How does a small helical protein hold on to a surface that is partly oily and partly charged? This site, on a DUF6438 domain-containing protein from Alphaproteobacteria, set a largely nonpolar helix beside a polar strand and arginine-rich loops. All structures and binding outcomes here were predicted from modeled complexes, not measured.

Target sequence: MTRRNGTMRSMGSLAVAAFALAGCTTAGSVSAPTTPARAQPRIQAITYATTSCHGFCPVYSLTIAATGAGTFTGTRNTAVTGERRFTATPAQTAAFFTRLQPFLPTGELLLNGPEACKSYATDLPSADVTWSGADGSGRLVFDYGCDRDKHRSLADALRAAPTMLPIADLIGNR

Starting binder, with 66 residues in three helices: QDPFFDFIADVAEELLEQGGDDPEARRIARQYREFLEQEREDNRDDDPEEQSDYDELIDLFSRVLR

Predicted starting complex, target first:
């Protein structure tokens, strides 16, 4: 019985275009020959942080490498205050990275404040997510009050992501 | 298209770039290979394309360990 259906392989077709890099090194050019970019950048590390709200929102940050090595820092309204290391399993790490990856920009995307938010609920926390990798980096800041209907899928991903890591006891109950 | 397999392939590629003589890279490669072997077994009744994807990923981590 098929449990997960991939009726279709998702292959971003990289055109087997000209690999004729032969013999062309021009003086003064420092640009390496470029393999066509992947549809999604390879992400090697993520930093995920929350901010305060009106209430008892946990305020913490974490950094996790794609290899599973992580560090949690609790600041406020968390069961652990200060820094704690954790190790995520491959399953936990893959879940965290793949939940966030579709929403992570190259470069900076700030979804906060009056220029970015057509409607805006106040006193809600933000998520501040930074990623880095061999092929780039990016940062997403999202105020949960920003255009809430428009950004529901992003908000859901940001709320779900920390639950995929072995940090529930560090964050604690609300 | 399965972001789960893509992510794990990216981990393997990173470890191959680090090289198989790094003890930490080898430890991580074994951890991922063991995980994939378990996933392949847990899903053995899935379609053949998915089983082949597990085999390909397992081979990548085995290359780190050679």
């Amino acid at each position: 019985m098929t449990r997960r259906n991939g009726t279709m392989r998702s292959m971003g077709s990289l055109a087997v275009a000209a690999f004729a890099l032969a013999g062309c090194t021009t003086a003064g050019s420092v640009s390496a020959p470029t393999t066509p970019a992947r549809a999604q950048p390879r992400i090697q590390a993520i930093t995920y942080a929350t901010t305060s709200c009106h209430g008892f929102c946990p305020v913490y940050s974490l950094t996790i490498a794609a290899t599973g090595a992580g560090t949690f820092t609790g600041t406020r309204n968390t069961a652990v205050t200060g820094e704690r290391r954790f190790t995520a399993t491959p399953a936990q790490t893959a879940a965290f990275f793949t939940r966030l990856q579709p929403f992570l920009p190259t470069g900076e995307l700030l979804l906060n404040g009056p220029e970015a938010c057509k409607s805006y609920a106040t006193d809600l926390p933000s998520a501040d997510v930074t990623w880095s990798g061999a092929d780039g980096s990016g940062r997403l800041v999202f105020d949960y009050g920003c255009d809430r209907d428009k950004h529901r899928s992003l908000a859901d991903a940001l709320r779900a992501a920390p639950t995929m890591l072995p940090i529930a006891d560090l964050i604690g109950n609300r | 298209q399965d972001p789960f397999f893509d992510f794990i392939a990216d981990v393997a590629e990173e470890l191959l770039e680090q090289g198989g003589d790094d003890p930490e890279a080898r430890r991580i490669a074994r951890q991922y290979r063991e995980f994939l072997e378990q996933e392949r077994e847990d899903n053995r009744d899935d379609d053949p394309e998915e089983q082949s994807d597990y085999d390909e990923l397992i081979d990548l981590f085995s290359r780190v360990l050679r």

Each variant was built on and compared with the parent sequence, the best design up to that point.

With E14I+I28V, predicted binding was far better, and this variant became the parent sequence. On binder helix 1, E14 had rested against target Q44, while I14 reached R42 as well, perhaps because isoleucine suits the nonpolar stems of those side chains. V28, on helix 2, kept the contact with target T67. The pose shifted, and neither substitution could be credited alone.

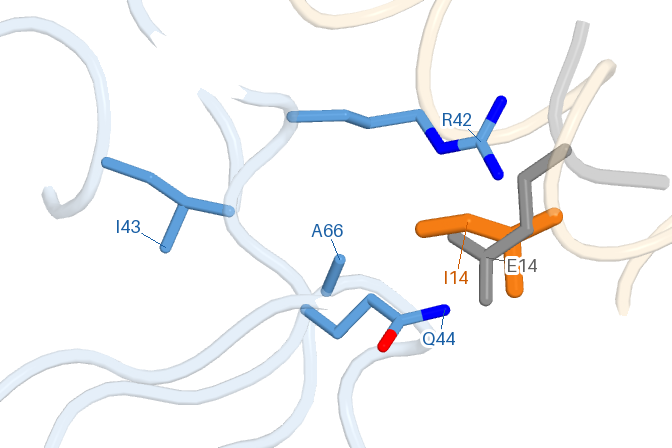
E14I beside target R42, Q44 and A66, with the old side chain gray, the new one orange and target residues blue. In every panel, a dashed line is a polar contact in that particular model; a bond that most other predictions lack is treated as absent in the text.

Given F7M+D10N+D53R, modeled binding dropped sharply. F7 had spanned target A66, T93, A94, F97 and T98; the flexible methionine let go of T98, as did binder P3. N10 added a hydrogen bond to the backbone of target I43 but removed a negative charge beside R42. On helix 3, R53 gave up a salt bridge to target R9.

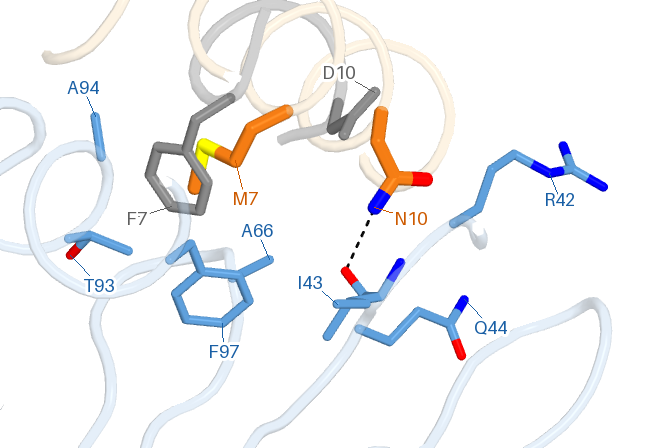
F7M+D10N near target R42, I43, A66 and F97.

In the model, V11L+D59A left the binder worse at binding. L11 added target T67 to valine's contact with A66, but the binder moved and its Y32 lost a hydrogen bond to the A66 backbone, suggesting that leucine needed too much room. Position 59 had no lasting target contact either way.

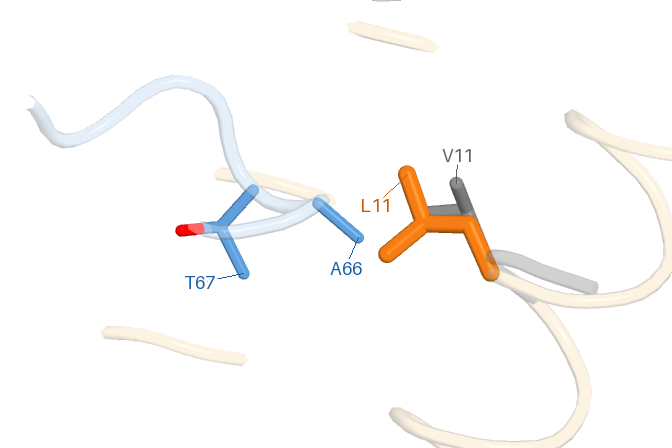
V11L at target A66 and T67, with the old binder overlaid on the new pose.

Q31E+Y32S was expected to weaken the complex greatly, and yielded no reliable pose. Both original helix 2 residues had leaned on target P90, and Y32 supplied that backbone hydrogen bond. Serine is probably too short to do either of tyrosine's jobs.

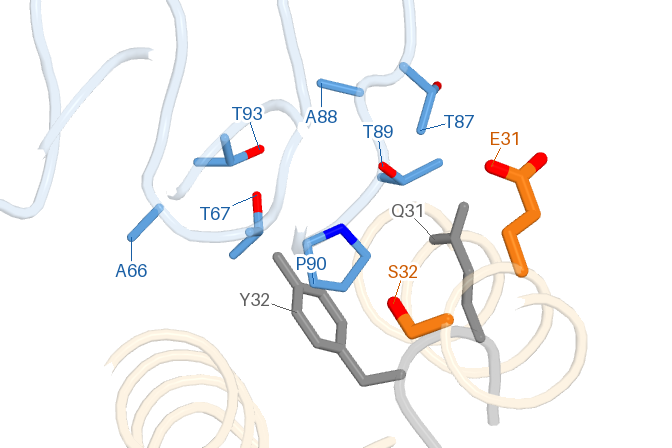
Q31E+Y32S near target A66, T67 and P90.

Q31E+R44K left predicted binding unaffected, so the parent sequence stayed. E31 lay against target P90 as glutamine had, and binder position 44 remained out of steady contact. That pointed to Y32S as the likely trouble in the preceding variant.

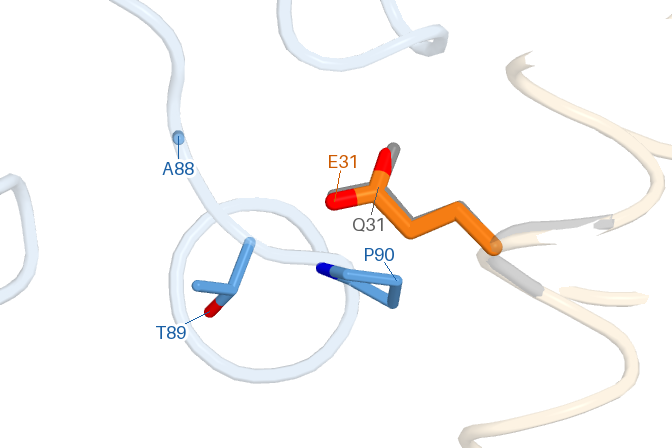
Q31E beside target A88, T89 and P90, with the old binder overlaid on the new pose.

The D10R+E17P variant performed far worse in the model. R10 found a hydrogen bond to target Q101 but put a positive charge beside R42. P17 surrendered a salt bridge to that arginine, and binder E13 lost touch with it too. Proline, which lacks a backbone NH, may also have distorted helix 1.

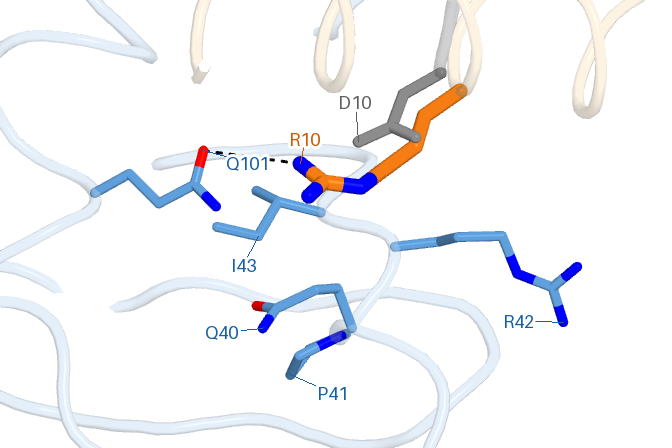
D10R near target R42, I43 and Q101.

With Q31E+Y32S+S52A, computed binding fell steeply, and no pose could be trusted. S52, on helix 3, had made no steady target contact, and changing it evidently did not make up for removing the tyrosine.

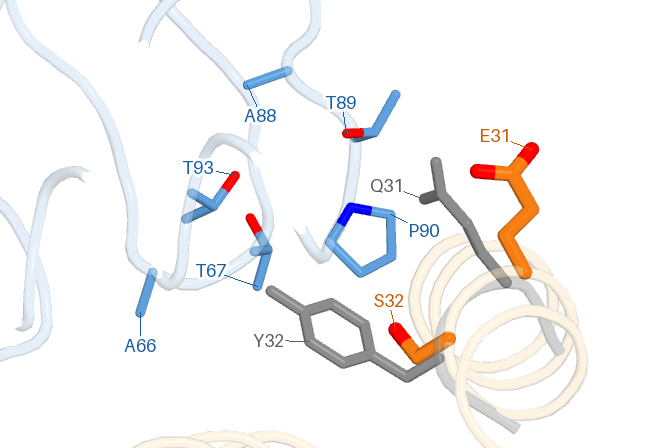
Q31E+Y32S near target A66, T67 and P90, with the variant overlaid on the earlier pose.

F7M+D10K+Y32W appeared to leave the binder much worse at binding, again without a dependable pose. It removed the phenyl ring from the target helix, reversed the charge beside target R42 and replaced tyrosine with a bulkier ring lacking its hydroxyl. Any of these could have contributed.

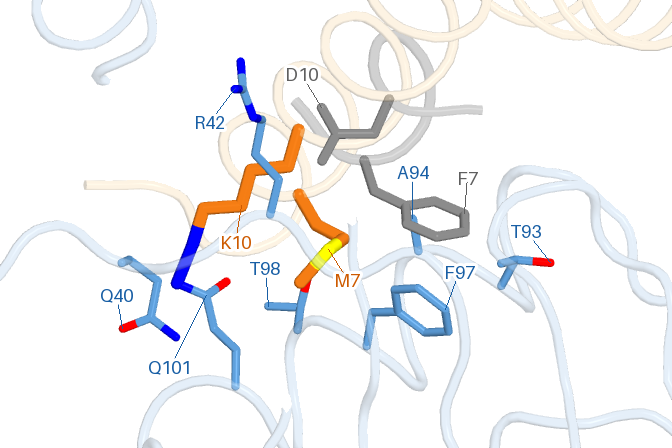
F7M+D10K near target R42, A94 and F97.

I8F+Q18R+Q31E was expected to strengthen the complex, and became the new parent sequence. I8 had only grazed target A94, whereas F8 covered both P90 and A94. R18 brushed target T67, and E31 stayed on P90. In the shifted pose, binder Y32 gained packing and a backbone hydrogen bond at T67, although F4 lost target A94 and F7 lost T98. The broader ring at position 8 was a plausible contributor, but was not tested alone.

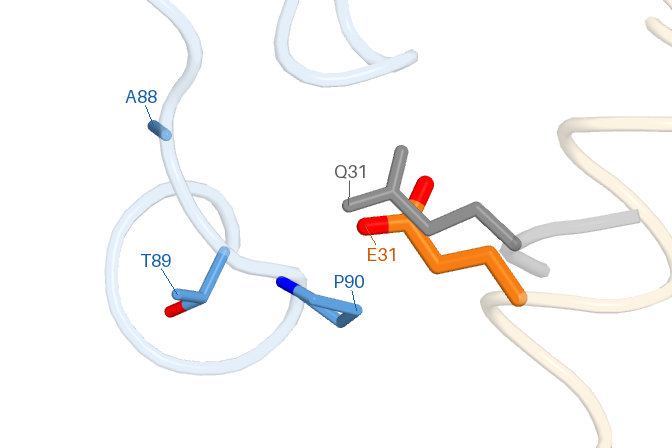
Q31E against target A88, T89 and P90.

Predicted binding was greatly diminished by F7W+Y32Q, and the model found no convincing pose. Tryptophan may have been too large for the space F7 filled between target A66 and the helix, while glutamine offered no ring to lay on T67 and P90.

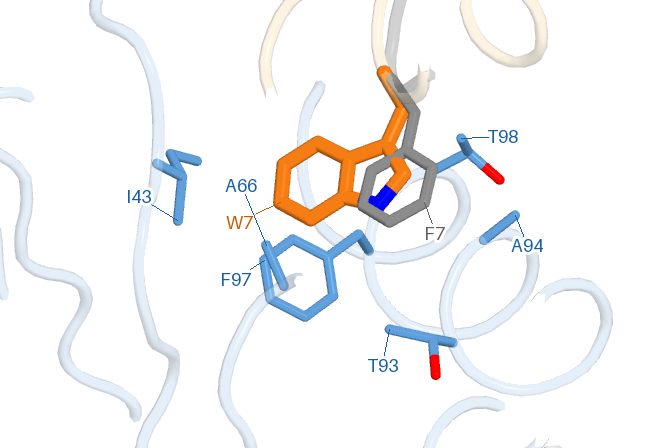
F7W near target A66, T93, A94 and F97, with the variant overlaid on the earlier pose.

The E13S+E31Q+N43D variant was modeled as on par with the parent sequence. S13 traded packing on target R42 for a hydrogen bond, and Q31 still met P90. Binder D43 and E50 formed salt bridges to target R4, and Y54 hydrogen-bonded to it. These polar additions brought no net gain, perhaps because water competes well for them.

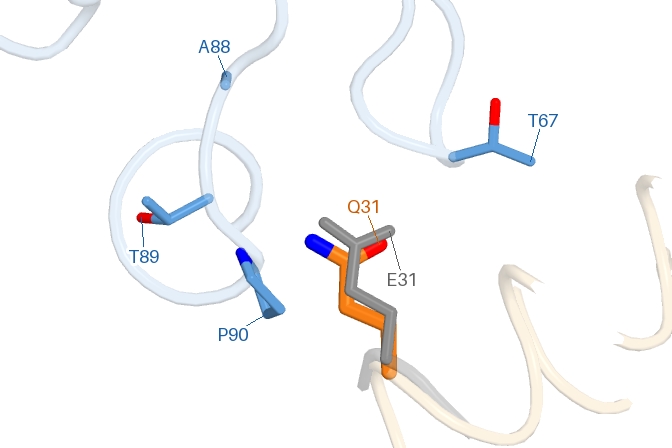
E31Q near target T67 and P90.

Given F4V+F5L, predicted binding stayed level. Near the start of helix 1, F4 had only skimmed target R3 and T98, and V4 skimmed A94 and T98. Position 5 moved from target R3 to M1. Neither ring seemed essential.

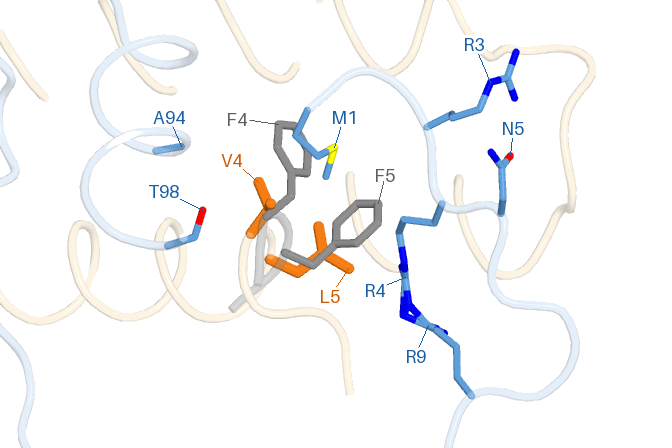
F4V+F5L among target M1, R3, A94 and T98.

In the model, D10Q+V11M+E50Y left binding far worse. In this parent sequence D10 formed salt bridges with target R38 and R42, and neutral glutamine lost both. M11 still met target A66. Y50 exchanged target R3 for packing on T7, M8 and R9, with backbone hydrogen bonds to the first two. Neither these nor new salt bridges from binder E13 and D46 were enough to compensate.

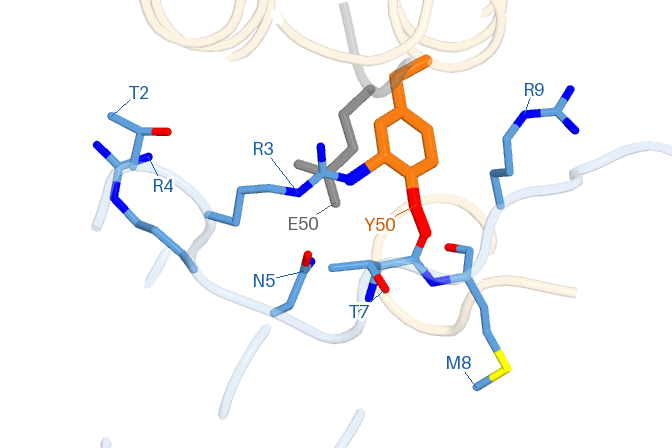
E50Y near target R3, T7, M8 and R9.

D2N+F4V was expected to leave binding about unchanged. In the binder's opening loop, N2 left target R3 and just reached S13. V4 brushed target T98, while binder P3 came away from it. This end of the binder again looked tolerant.

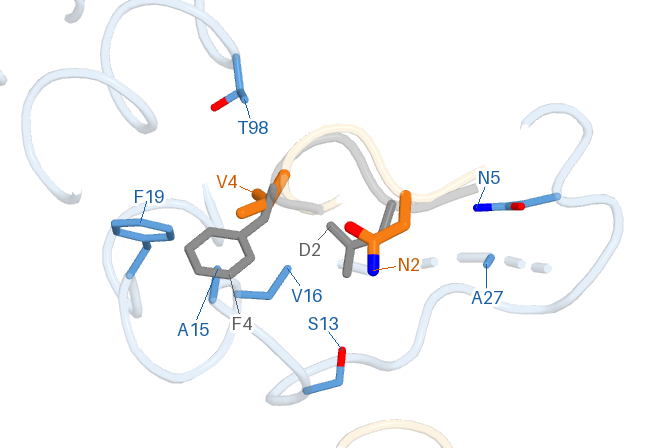
D2N+F4V near target S13 and T98, with the old binder overlaid on the new pose.

D10N+V11L greatly reduced computed binding. Asparagine kept aspartate's shape but lost both salt bridges, suggesting that the charge mattered. L11 stayed on target A66, yet binder F8 slipped off P90 and Y32 lost its hydrogen bond to T67. A new hydrogen bond from binder D6 to target Q40 did not offset this.

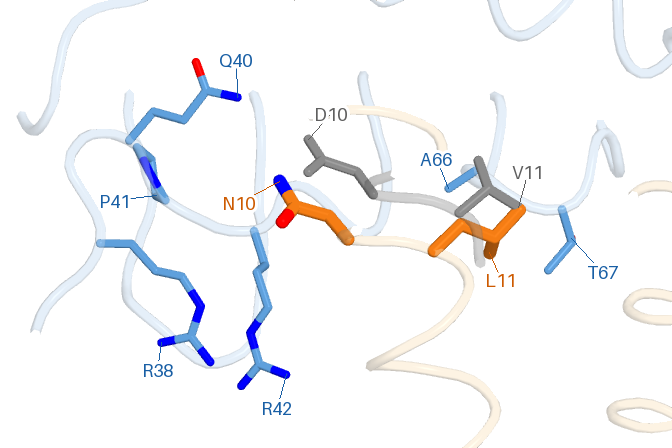
D10N+V11L near target R38, R42, A66 and T67.

The E31R+E39D variant roughly matched the parent sequence in the model. R31 remained on target P90 and added hydrogen bonds to the T67 and A88 backbones, while position 39 stayed clear. Glutamine, glutamate and arginine all seemed acceptable at 31, perhaps because each has a stem that can lie against proline.

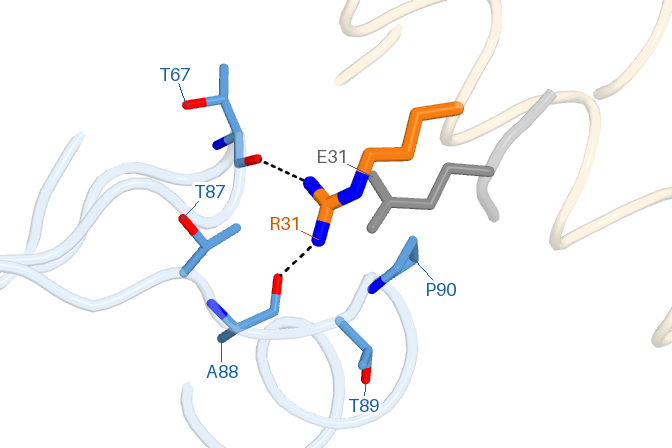
E31R near target T67, A88 and P90.

With F8L+D10E+N43L, predicted binding dropped. L8 lost target P90 and hardly reached A94. The longer E10 kept a salt bridge to target R42 and hydrogen-bonded to Q44, but lost R38; binder L43 made no steady contact. As the pose shifted, binder E13 took over from E17 in pairing with R42, and Y32 lost its bond to T67. Either the smaller side chain at 8 or the longer acid could have been responsible.

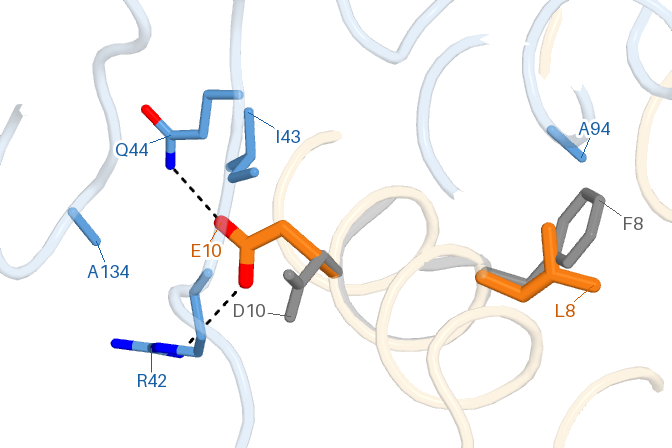
F8L+D10E near target R42, Q44 and A94, with the old binder overlaid on the new pose.

V11L+L60V left the binder worse at binding in the model, and in a different pose. L11 still touched target A66, and position 60 on helix 3 had no lasting target contact, so the contacts alone did not explain the loss. Crowding at position 11 remained a possibility.

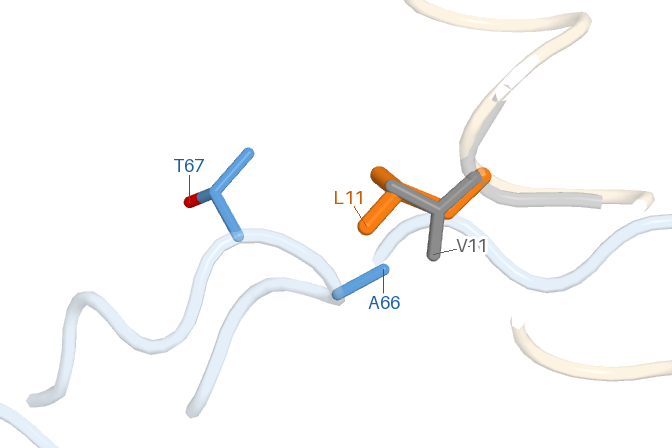
V11L at target A66 and T67, with the old binder overlaid on the new pose.

F35I+D47S+E50D was expected to weaken the complex considerably. On helix 2, F35 had covered target P90 and A91, but isoleucine kept only P90, and binder F8 and E31 both left that proline. S47 and D50 also gave up contacts with target T2 and R3. Looser packing around P90 was a plausible cause.

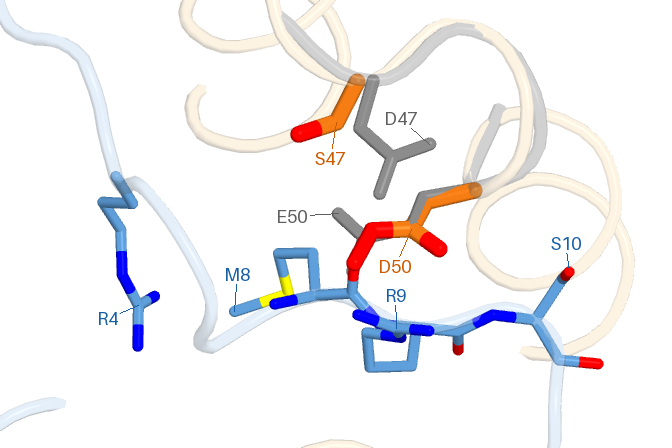
D47S+E50D near target R4, M8 and R9, with the old binder overlaid on the new pose.

The best design overall carried I8F+E14I+Q18R+I28V+Q31E. It was predicted to bind far better than the starting binder, with a confidently modeled interface.

Final sequence: QDPFFDFFADVAEILLERGGDDPEARRVAREYREFLEQEREDNRDDDPEEQSDYDELIDLFSRVLR

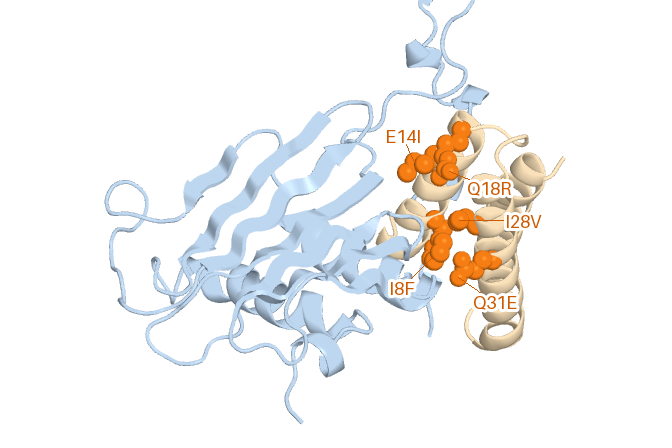
The final complex, with the target pale blue, the binder pale orange and side chains that differ from the start as orange spheres.

For this target, the predictions favored aromatic rings on the nonpolar patch: binder F7 across target A66, T93, A94 and F97, with F8 and F35 around P90. They favored tyrosine at 32, whose ring packed on target T67 and P90 and whose hydroxyl could reach the backbone of A66 and T67. Beside these sat compact, branched side chains: V11 on target A66, I14 on Q44 and V28 on T67. The target's R38 and R42 were best met by the short acid D10, with E17 also pairing with R42.

Binder positions 2, 4, 5, 13 and 31 tolerated the changes tried, and extra polar contacts at the edges brought no clear predicted benefit. Although substitutions always came in groups, the predictions consistently argued against replacing F7 or Y32, enlarging V11, or neutralizing or reversing the charge of D10.